Our target was the UPF0125 protein CV_3462 from Chromobacterium violaceum: MTEKLSVEVAYARPDRQWLVALTLPAGATALDAALASGILEACPELDRTALKLGVFGKAAKPDAALREHDRVEIYRPLLADPKEVRRQRAEAGKRMKKGG

We started from this antibody Fv: VH: EVQLLESGGGLVQPGGSLRLSCAASGFTLSNDEISWVRQAPGKGLEWVSSIGLDGDSIYYADSVKGRFTISRDNSKNTLYLQMNSLRAEDTAVYYCARRDIYVLFTDKSSVVWGQGTTVTVSS VL: QAVLTQPASLSASPGASASLTCTLRSGIDVSLYTIYWYQQKPGSPPQYLLRYLTESLKQQGSGVPSRFSGSKDASANAGILLISGLQSEDEADYYCMILHSGNNVFGGGTKLTVL

Computed backbone of the complex, before any changes:
């Protein structure tokens, strides 16, 4: 029997914010939440191999276990200017994602 | 039901142009990521271009950059692919495909393909 | 160096199981990606089968039989499409796909023959 957790995943740029509610299995990690959120698909500036994550305003390791009603925060990368990331990705063939 | 219908394919000479259309029904096109994917005769699937929810998230495969332009007319709920400077290797069936960015793991069907429209680039 | 590698062909008998692999290039960790699977029959557009991130984070396409399932083999760095109880209508091309750096990256496809 797998219990479920209700969690949120948040990501913000200066011009947009994402807040995604998820139902995850008990034992789900901060990385699991980020990967399941669709945010990485919408936000091409985020590198899924090097995500910087937080829970309730404190840095969290990707393997940190989540609790009911936790909010996972994805931090912007050091090069988080969307126009500069878009330009770098266009040069490398990467795409820019839109958030909601 | 959600449907995508491509049109605008045909026979064109190298160097020519075509505009493909993808008419959406059963959903609002501007709410999802929509892609063009092509398949050359006897070959696999090749991604061509995508446009995101706000129209600012536009991407192209290296093989088509500078020649193809993706766009969307929200008033007609229609996606377009303007193809210029066509080459023989652009010969393919062109599909449009919709993918829901927000809701990866729900019971809804989240990926829909059109029926395709054929482009033949030949002298 | 292809991002996704699929065997070109696979054969299996009716009633048996087929395990179709989708191997990610070294340096691209399968555990970090949702693997999308598509079926294409001759003369038809591709059809969405399922996507898989983990056993508890997966989605079956509408109307896709439960004998189609996804998994991953971490030691092989591969996504797996398992088709159990093979039927003649399962004869088709099968493609995997990931969203990598904003691009829709497809595998080369596997032609499944049911003999």
């Amino acid at each position: 029997m797998t219990e479920k957790l209700s969690v949120e995943v948040a990501y913000a740029r200066p011009d947009r914010q994402w807040l995604v509610a998820l139902t995850l299995p008990a034992g789900a990690t901060a990385l699991d939440a980020a990967l399941a959120s669709g945010i990485l698909e919408a936000c091409p500036e985020l590198d899924r191999t090097a995500l910087k994550l937080g829970v309730f305003g404190k840095a969290a390791k990707p393997d940190a276990a989540l609790r009911e009603h936790d909010r996972v925060e994805i931090y912007r990368p050091l090069l988080a200017d969307p126009k500069e990331v878009r330009r770098q990705r266009a040069e490398a063939g990467k795409r820019m994602k839109k958030g909601g | 039901e959600v449907q995508l219908l491509e049109s605008g394919g045909g026979l064109v000479q190298p160097g020519g142009s075509l505009r493909l259309s993808c008419a959406a029904s059963g959903f609002t096109l501007s709410n999802d990521e929509i892609s063009w994917v092509r398949q050359a005769p006897g070959k696999g699937l090749e991604w061509v271009s995508s446009i995101g929810l706000d129209g600012d998230s536009i991407y192209y495969a290296d093989s088509v950059k500078g020649r193809f332009t993706i766009s969307r007319d929200n008033s007609k709920n229609t996606l377009y692919l303007q193809m210029n400077s066509l080459r023989a290797e652009d010969t393919a069936v062109y599909y449009c495909a919709r993918r829901d960015i927000y809701v990866l793991f729900t019971d809804k069907s989240s990926v829909v393909w059109g029926q395709g429209t054929t482009v033949t680039v030949s002298s | 160096q292809a991002v996704l590698t699929q065997p070109a062909s696979l054969s299996a008998s009716p009633g048996a199981s087929a395990s179709l692999t989708c191997t990610l290039r070294s340096g691209i960790d399968v555990s970090l990606y949702t693997i999308y699977w598509y079926q294409q029959k001759p003369g038809s557009p591709p059809q969405y089968l399922l996507r898989y991130l983990t056993e508890s984070l997966k989605q079956q396409g509408s109307g896709v039989p439960s004998r189609f399932s996804g998994s991953k083999d971490a030691s092989a760095n591969a996504g797996i499409l398992l088709i159990s109880g093979l039927q003649s209508e399962d004869e088709a091309d099968y493609y995997c796909m990931i969203l990598h750096s904003g691009n829709n990256v497809f595998g080369g496809g596997t032609k499944l023959t049911v003999l």

The site spanned strand residues from Arg16 to Pro25, a largely helical stretch from Leu31 to Ala42, and loop residues including Pro44 and Arg48. I'll prefix the antibody's heavy and light chain residues with H: and L: and leave the target's bare, numbering each chain sequentially. Every structure and change in binding here came from computation, with nothing measured.

Step one changed H:Glu33 to Arg and H:Tyr102 to Phe. The glutamate had no lasting contact, and the tyrosine rested on Val20. Predicted binding was slightly worse than that of the starting design, which remained our incumbent, the best so far. In a shifted pose, the phenylalanine met Val20, Ser37 and Gly38, while the arginine found no partner. Neither mutation could be blamed alone.

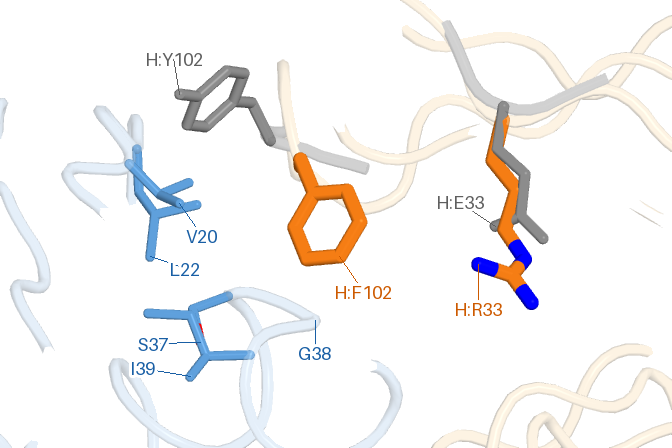
H:Tyr102 to Phe and H:Glu33 to Arg, with target Val20, Ser37 and Gly38 and the old binder overlaid on the new pose; old side chains are gray, new ones orange and target residues blue. Dashes in these pictures mark polar contacts in a single prediction; some don't hold up in repeat predictions, and the text doesn't count them.

Step two changed H:Ser57, which had no steady partner, to Glu. The modeled complex was essentially unaffected, so the serine stayed. The glutamate formed a salt bridge with Arg13, perhaps only repaying the cost of shedding water.

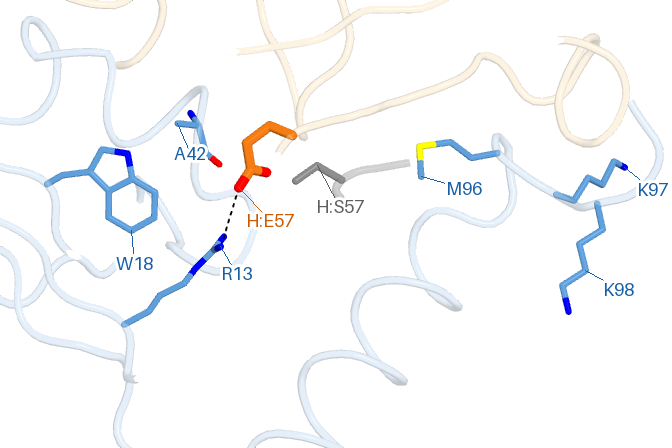
H:Ser57 to Glu, with target Arg13, Trp18 and Lys97.

Step three changed H:Val103, a CDR-H3 residue without regular target contact, to Gly. The predicted grip was tighter, and this became the incumbent. The pose shifted, and the glycine grazed Val20, Leu22, Ala36 and Ser37. Removing a branched side chain may have let the loop's backbone settle against the helix.

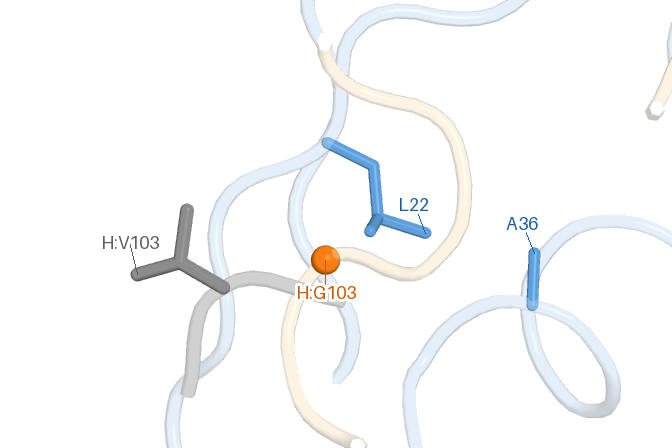
H:Val103 to Gly, with target Leu22 and Ala36.

Step four changed L:Ser56, which lay against Pro25, to Glu. The interface was predicted to bind about the same, and the incumbent stood. The glutamate also lay against Pro25, which offered its charge no obvious reward.

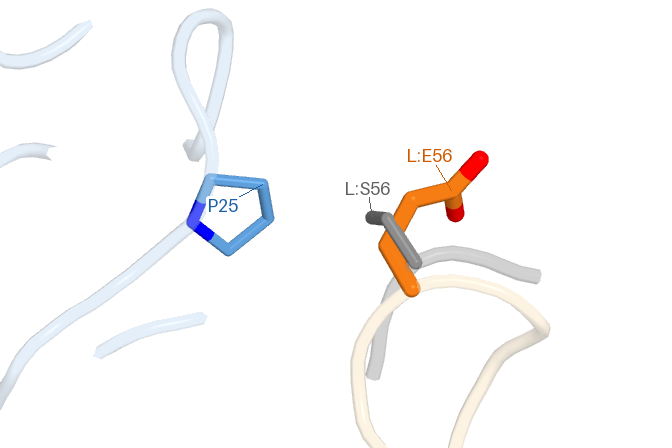
L:Ser56 to Glu, with target Pro25.

Step five combined H:Asp32 to Tyr, L:Leu99 to Ile, L:Gly102 to Ser and L:Asn103 to Ala. The leucine had leaned on Glu41 and the glycine had brushed it; the others had no steady contact. Together they made a tighter predicted binder, and all four were carried forward. L:Ile99 kept Glu41 and made a backbone hydrogen bond to Arg48, while L:Ser102 reached Pro44. The other two stayed unengaged, which suggested a better CDR-L3 fit, though no mutation was isolated.

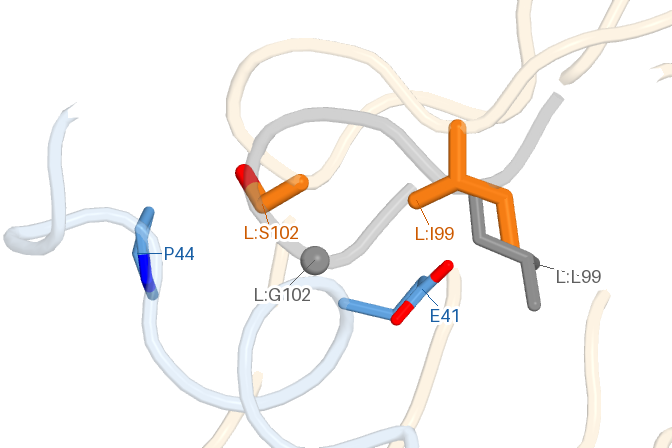
L:Leu99 to Ile and L:Gly102 to Ser, with target Glu41 and Pro44.

Step six changed H:Gly55, which lacked a regular contact, to Ser. Computed binding was worse than the incumbent's. The serine found no partner either, but its neighbors engaged Lys97, and packing against Arg16, Gly38 and Pro44 was lost. This loop may have needed glycine's flexibility.

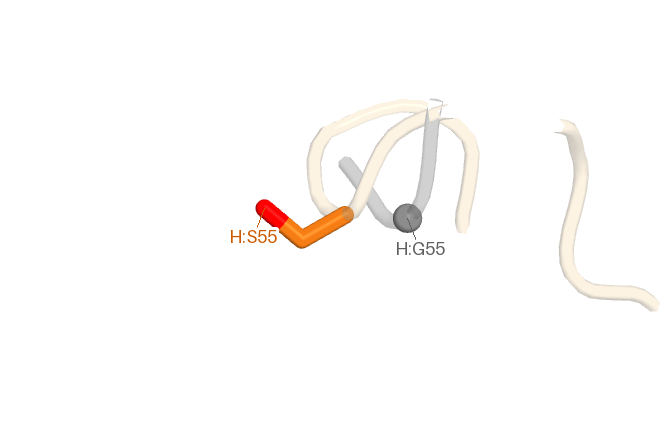
H:Gly55 to Ser, with the old binder overlaid on the new pose.

Step seven changed H:Gly52, also without a steady contact, to Asn. The modeled complex was slightly stabilized, and the mutation was kept. The asparagine only skimmed Ala42, and some packing elsewhere disappeared, so the contacts didn't explain the gain.

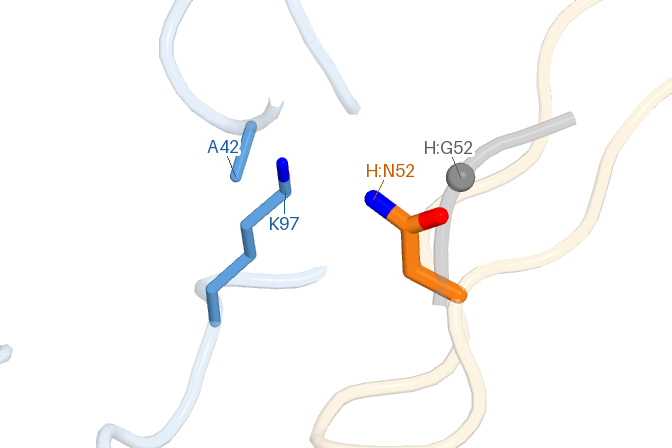
H:Gly52 to Asn, with target Ala42 and Lys97.

Step eight changed H:Leu104 to Lys. The leucine had nestled against Ala36 and Gly38, sharing a backbone-to-backbone hydrogen bond with Ala36. The predicted grip was far looser. The pose moved, and the lysine lost those contacts, merely grazing Ala21. A charge probably didn't suit this snug, uncharged patch.

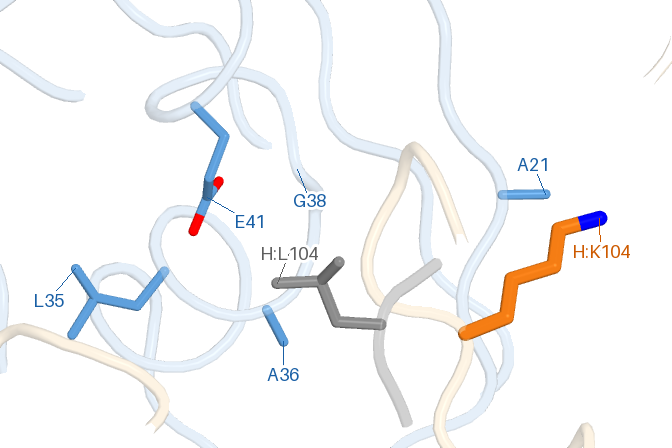
H:Leu104 to Lys, with target Ala21, Ala36 and Gly38.

Step nine changed H:Tyr102 to Phe alone. By then the tyrosine lay against Trp18, Val20, Gly38, Ile39 and Ala42, and hydrogen bonded to Trp18. The interface was predicted to bind worse. Phenylalanine preserved that packing but lost the bond, suggesting that the hydroxyl mattered.

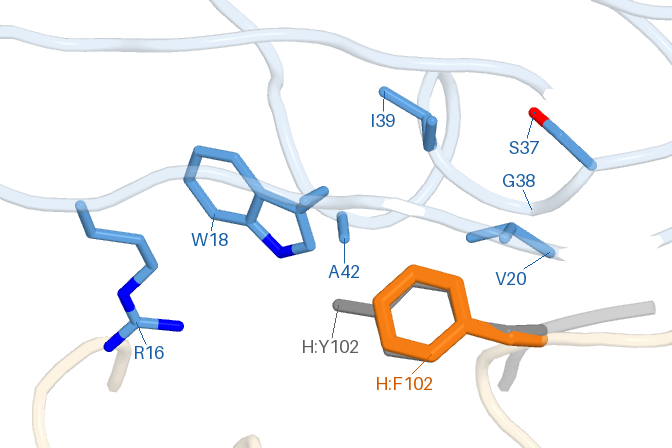
H:Tyr102 to Phe, with target Trp18, Val20 and Ile39.

Step ten changed L:Leu32 to Tyr. The leucine had touched Arg48 and Thr49, with a backbone hydrogen bond to Arg48. The mutation left the predicted binding neither tighter nor looser, and wasn't kept. The tyrosine retained those contacts and added Leu31 and Leu35, but L:Ile99 lost its bond to Arg48, possibly canceling any benefit.

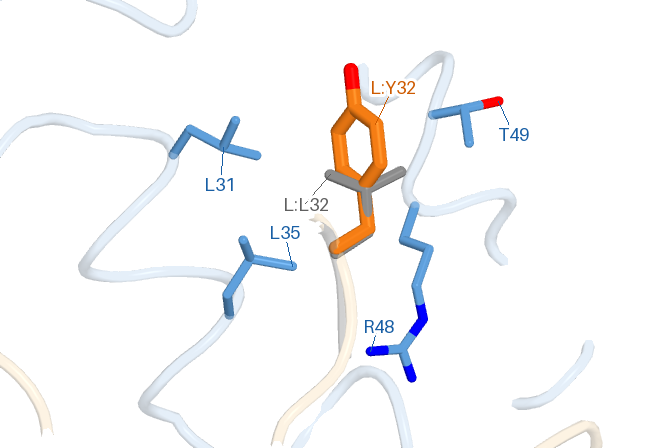
L:Leu32 to Tyr, with target Leu31, Leu35, Arg48 and Thr49.

Step eleven changed H:Asp54 to Trp and H:Ile58 to Asp. The former had made a salt bridge with Arg16, and the latter had no steady contact. Predicted binding was worse than the incumbent's. H:Asp58 found no partner. The tryptophan held Arg16 through a backbone hydrogen bond and covered H:Tyr102's patch, while that tyrosine lost Trp18 and Gly38. The two rings may have competed, on top of losing the salt bridge.

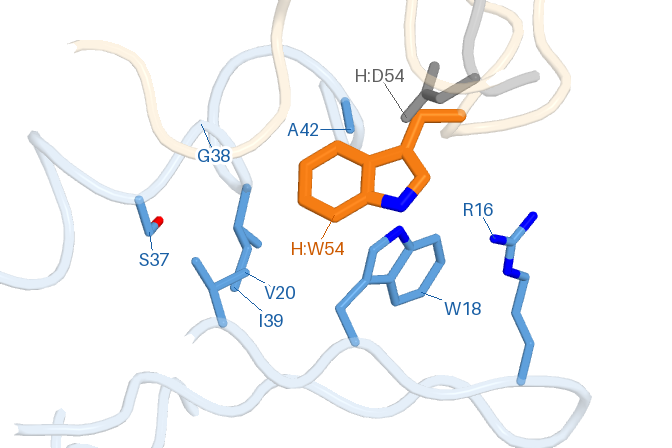
H:Asp54 to Trp, with target Arg16, Trp18 and Val20.

Step twelve combined H:Glu33 to Tyr, H:Gly55 to Ser, H:Leu104 to Pro and L:Asn104 to Leu. The leucine had held Ala36 and Gly38, the glycine had brushed Arg16, and the others were unengaged. The modeled complex was greatly destabilized. H:Tyr33 bonded to the Glu41 backbone, but H:Pro104 kept only its packing against Ala36, and H:Tyr102 lost its bond to Trp18. Proline, rigid and lacking an amide hydrogen, was a plausible culprit, although H:Gly55 to Ser had already hurt alone.

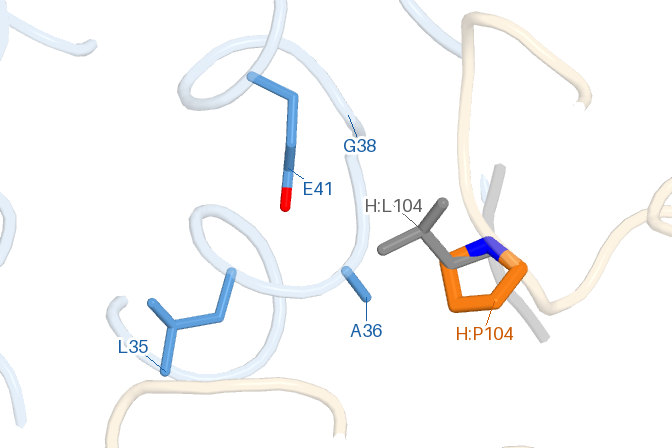
H:Leu104 to Pro, with target Ala36 and Gly38.

Step thirteen changed L:Tyr33, which rested on Arg48, to Gln, and L:Thr34, which skimmed Leu35 and Glu41, to Tyr. The computed grip was far looser. The glutamine still met Arg48 and the new tyrosine reached Ala36, but the pose shifted, H:Asp54 traded Arg16 for Arg13, and H:Tyr102 lost some packing. Extra bulk may have pushed the antibody out of register.

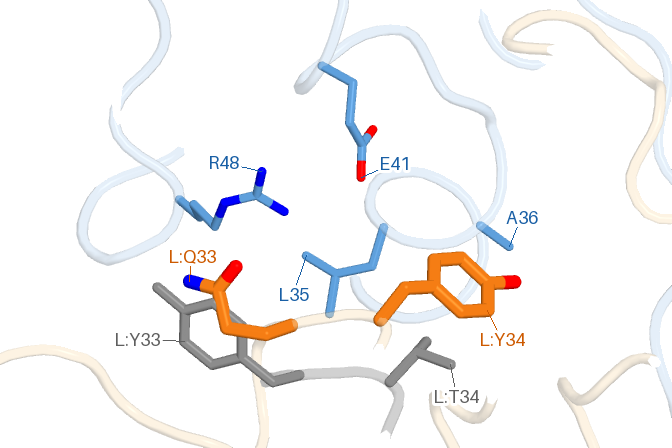
L:Tyr33 to Gln and L:Thr34 to Tyr, with target Leu35, Ala36, Glu41 and Arg48.

Step fourteen combined H:Asp54 to Tyr, H:Tyr59 to Ile, H:Phe105 to Trp and L:Leu57 to Tyr. In order, the old residues had paired with Arg16, grazed Ala42, Pro44 and Ala92, leaned on Ala36, and touched Asp32. The interface was predicted to bind far worse. H:Trp105 and L:Tyr57 bonded to the backbones of Ala36 and Thr23 respectively, but H:Tyr54 only lay against Arg16 and H:Ile59 had no partner. Packing lost by H:Tyr102 and H:Leu104 in the shifted pose may have outweighed the new bonds.

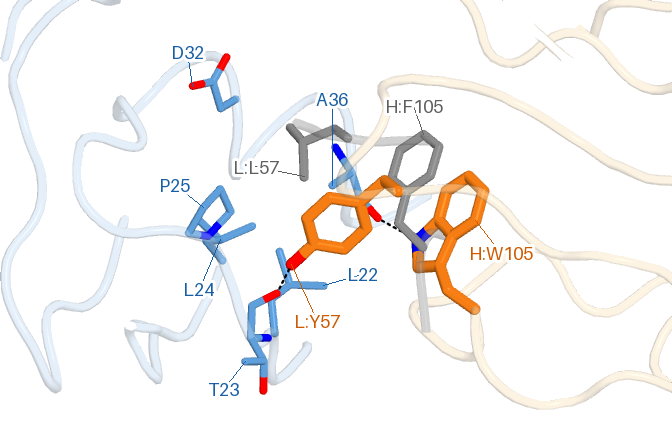
H:Phe105 to Trp and L:Leu57 to Tyr, with target Thr23, Asp32 and Ala36.

Step fifteen changed H:Leu104, seated on Ala36 and Gly38, to Phe. That made a looser predicted binder. The ring touched Ala36, but Gly38 and the backbone bond were lost, and H:Phe105 slipped off Ala36. Apparently this spot required the right shape as well as hydrophobicity.

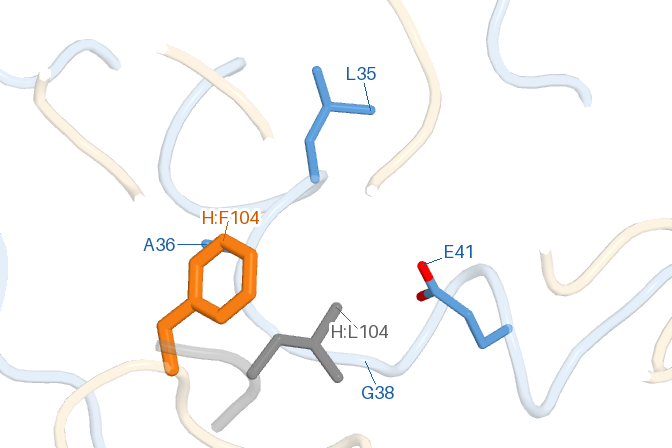
H:Leu104 to Phe, with target Ala36 and Gly38.

Step sixteen changed L:Thr34, in light contact with Leu35 and Glu41, to Ile. Predicted binding was worse than the incumbent's. Isoleucine made the same faint contacts, yet H:Tyr102 lost packing against Trp18, Gly38 and Ile39. As in step thirteen, a larger residue here may have disturbed the fit indirectly.

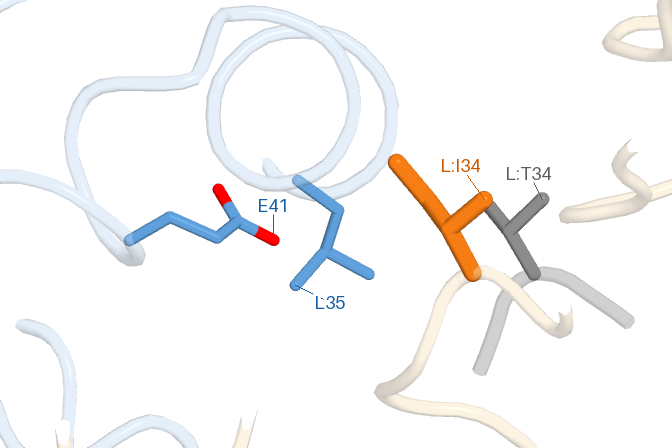
L:Thr34 to Ile, with target Leu35 and Glu41.

Step seventeen changed H:Ile101, which grazed Ser37, Gly38 and Ala42, to Leu, and the unengaged H:Lys108 to Pro. The modeled complex was slightly stabilized, and both were kept. The leucine brushed just Ser37 and Gly38, and the proline made no steady contact. The contacts offered no explanation, though proline might have stiffened CDR-H3.

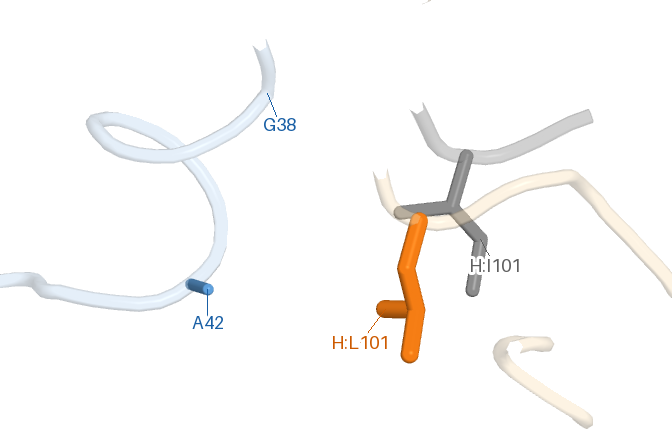
H:Ile101 to Leu, with target Gly38 and Ala42.

That incumbent was the best design overall: VH: EVQLLESGGGLVQPGGSLRLSCAASGFTLSNYEISWVRQAPGKGLEWVSSINLDGDSIYYADSVKGRFTISRDNSKNTLYLQMNSLRAEDTAVYYCARRDLYGLFTDPSSVVWGQGTTVTVSS VL: QAVLTQPASLSASPGASASLTCTLRSGIDVSLYTIYWYQQKPGSPPQYLLRYLTESLKQQGSGVPSRFSGSKDASANAGILLISGLQSEDEADYYCMIIHSSANVFGGGTKLTVL

It carried the mutations from steps three, five, seven and seventeen. Its interface was modeled with confidence, and its predicted binding was far better than at the start.

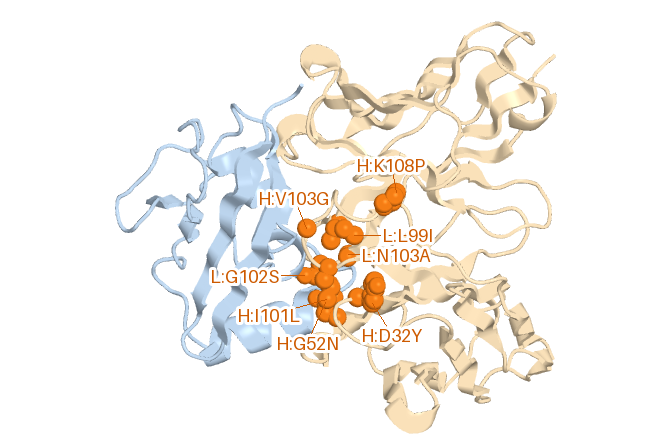
The final complex, with the target pale blue, the binder pale orange and side chains that differ from the start as orange spheres.

So what did this target want? The predictions favored a CDR-H3 lying close along the helix. H:Tyr102 supplied a ring for the patch around Val20 and a hydrogen bond to Trp18. Tiny H:Gly103 and aliphatic H:Leu104 bonded backbone to backbone with Ser37 and Ala36, and H:Phe105 covered Ala36. Around them, the best model had acidic H:Asp54 facing Arg16, L:Leu32 and L:Tyr33 against Arg48, and branched L:Ile99 and small, polar L:Ser102 at Glu41 and Pro44.

The predictions disfavored lysine, proline or phenylalanine in place of H:Leu104, removing the hydroxyl of H:Tyr102, and enlarging L:Thr34 or H:Gly55. Aromatic replacements for H:Asp54 also fared poorly, though they were only tried alongside other mutations. Extra contacts at the rim didn't reliably help, and the largest predicted losses all came with a disturbed CDR-H3.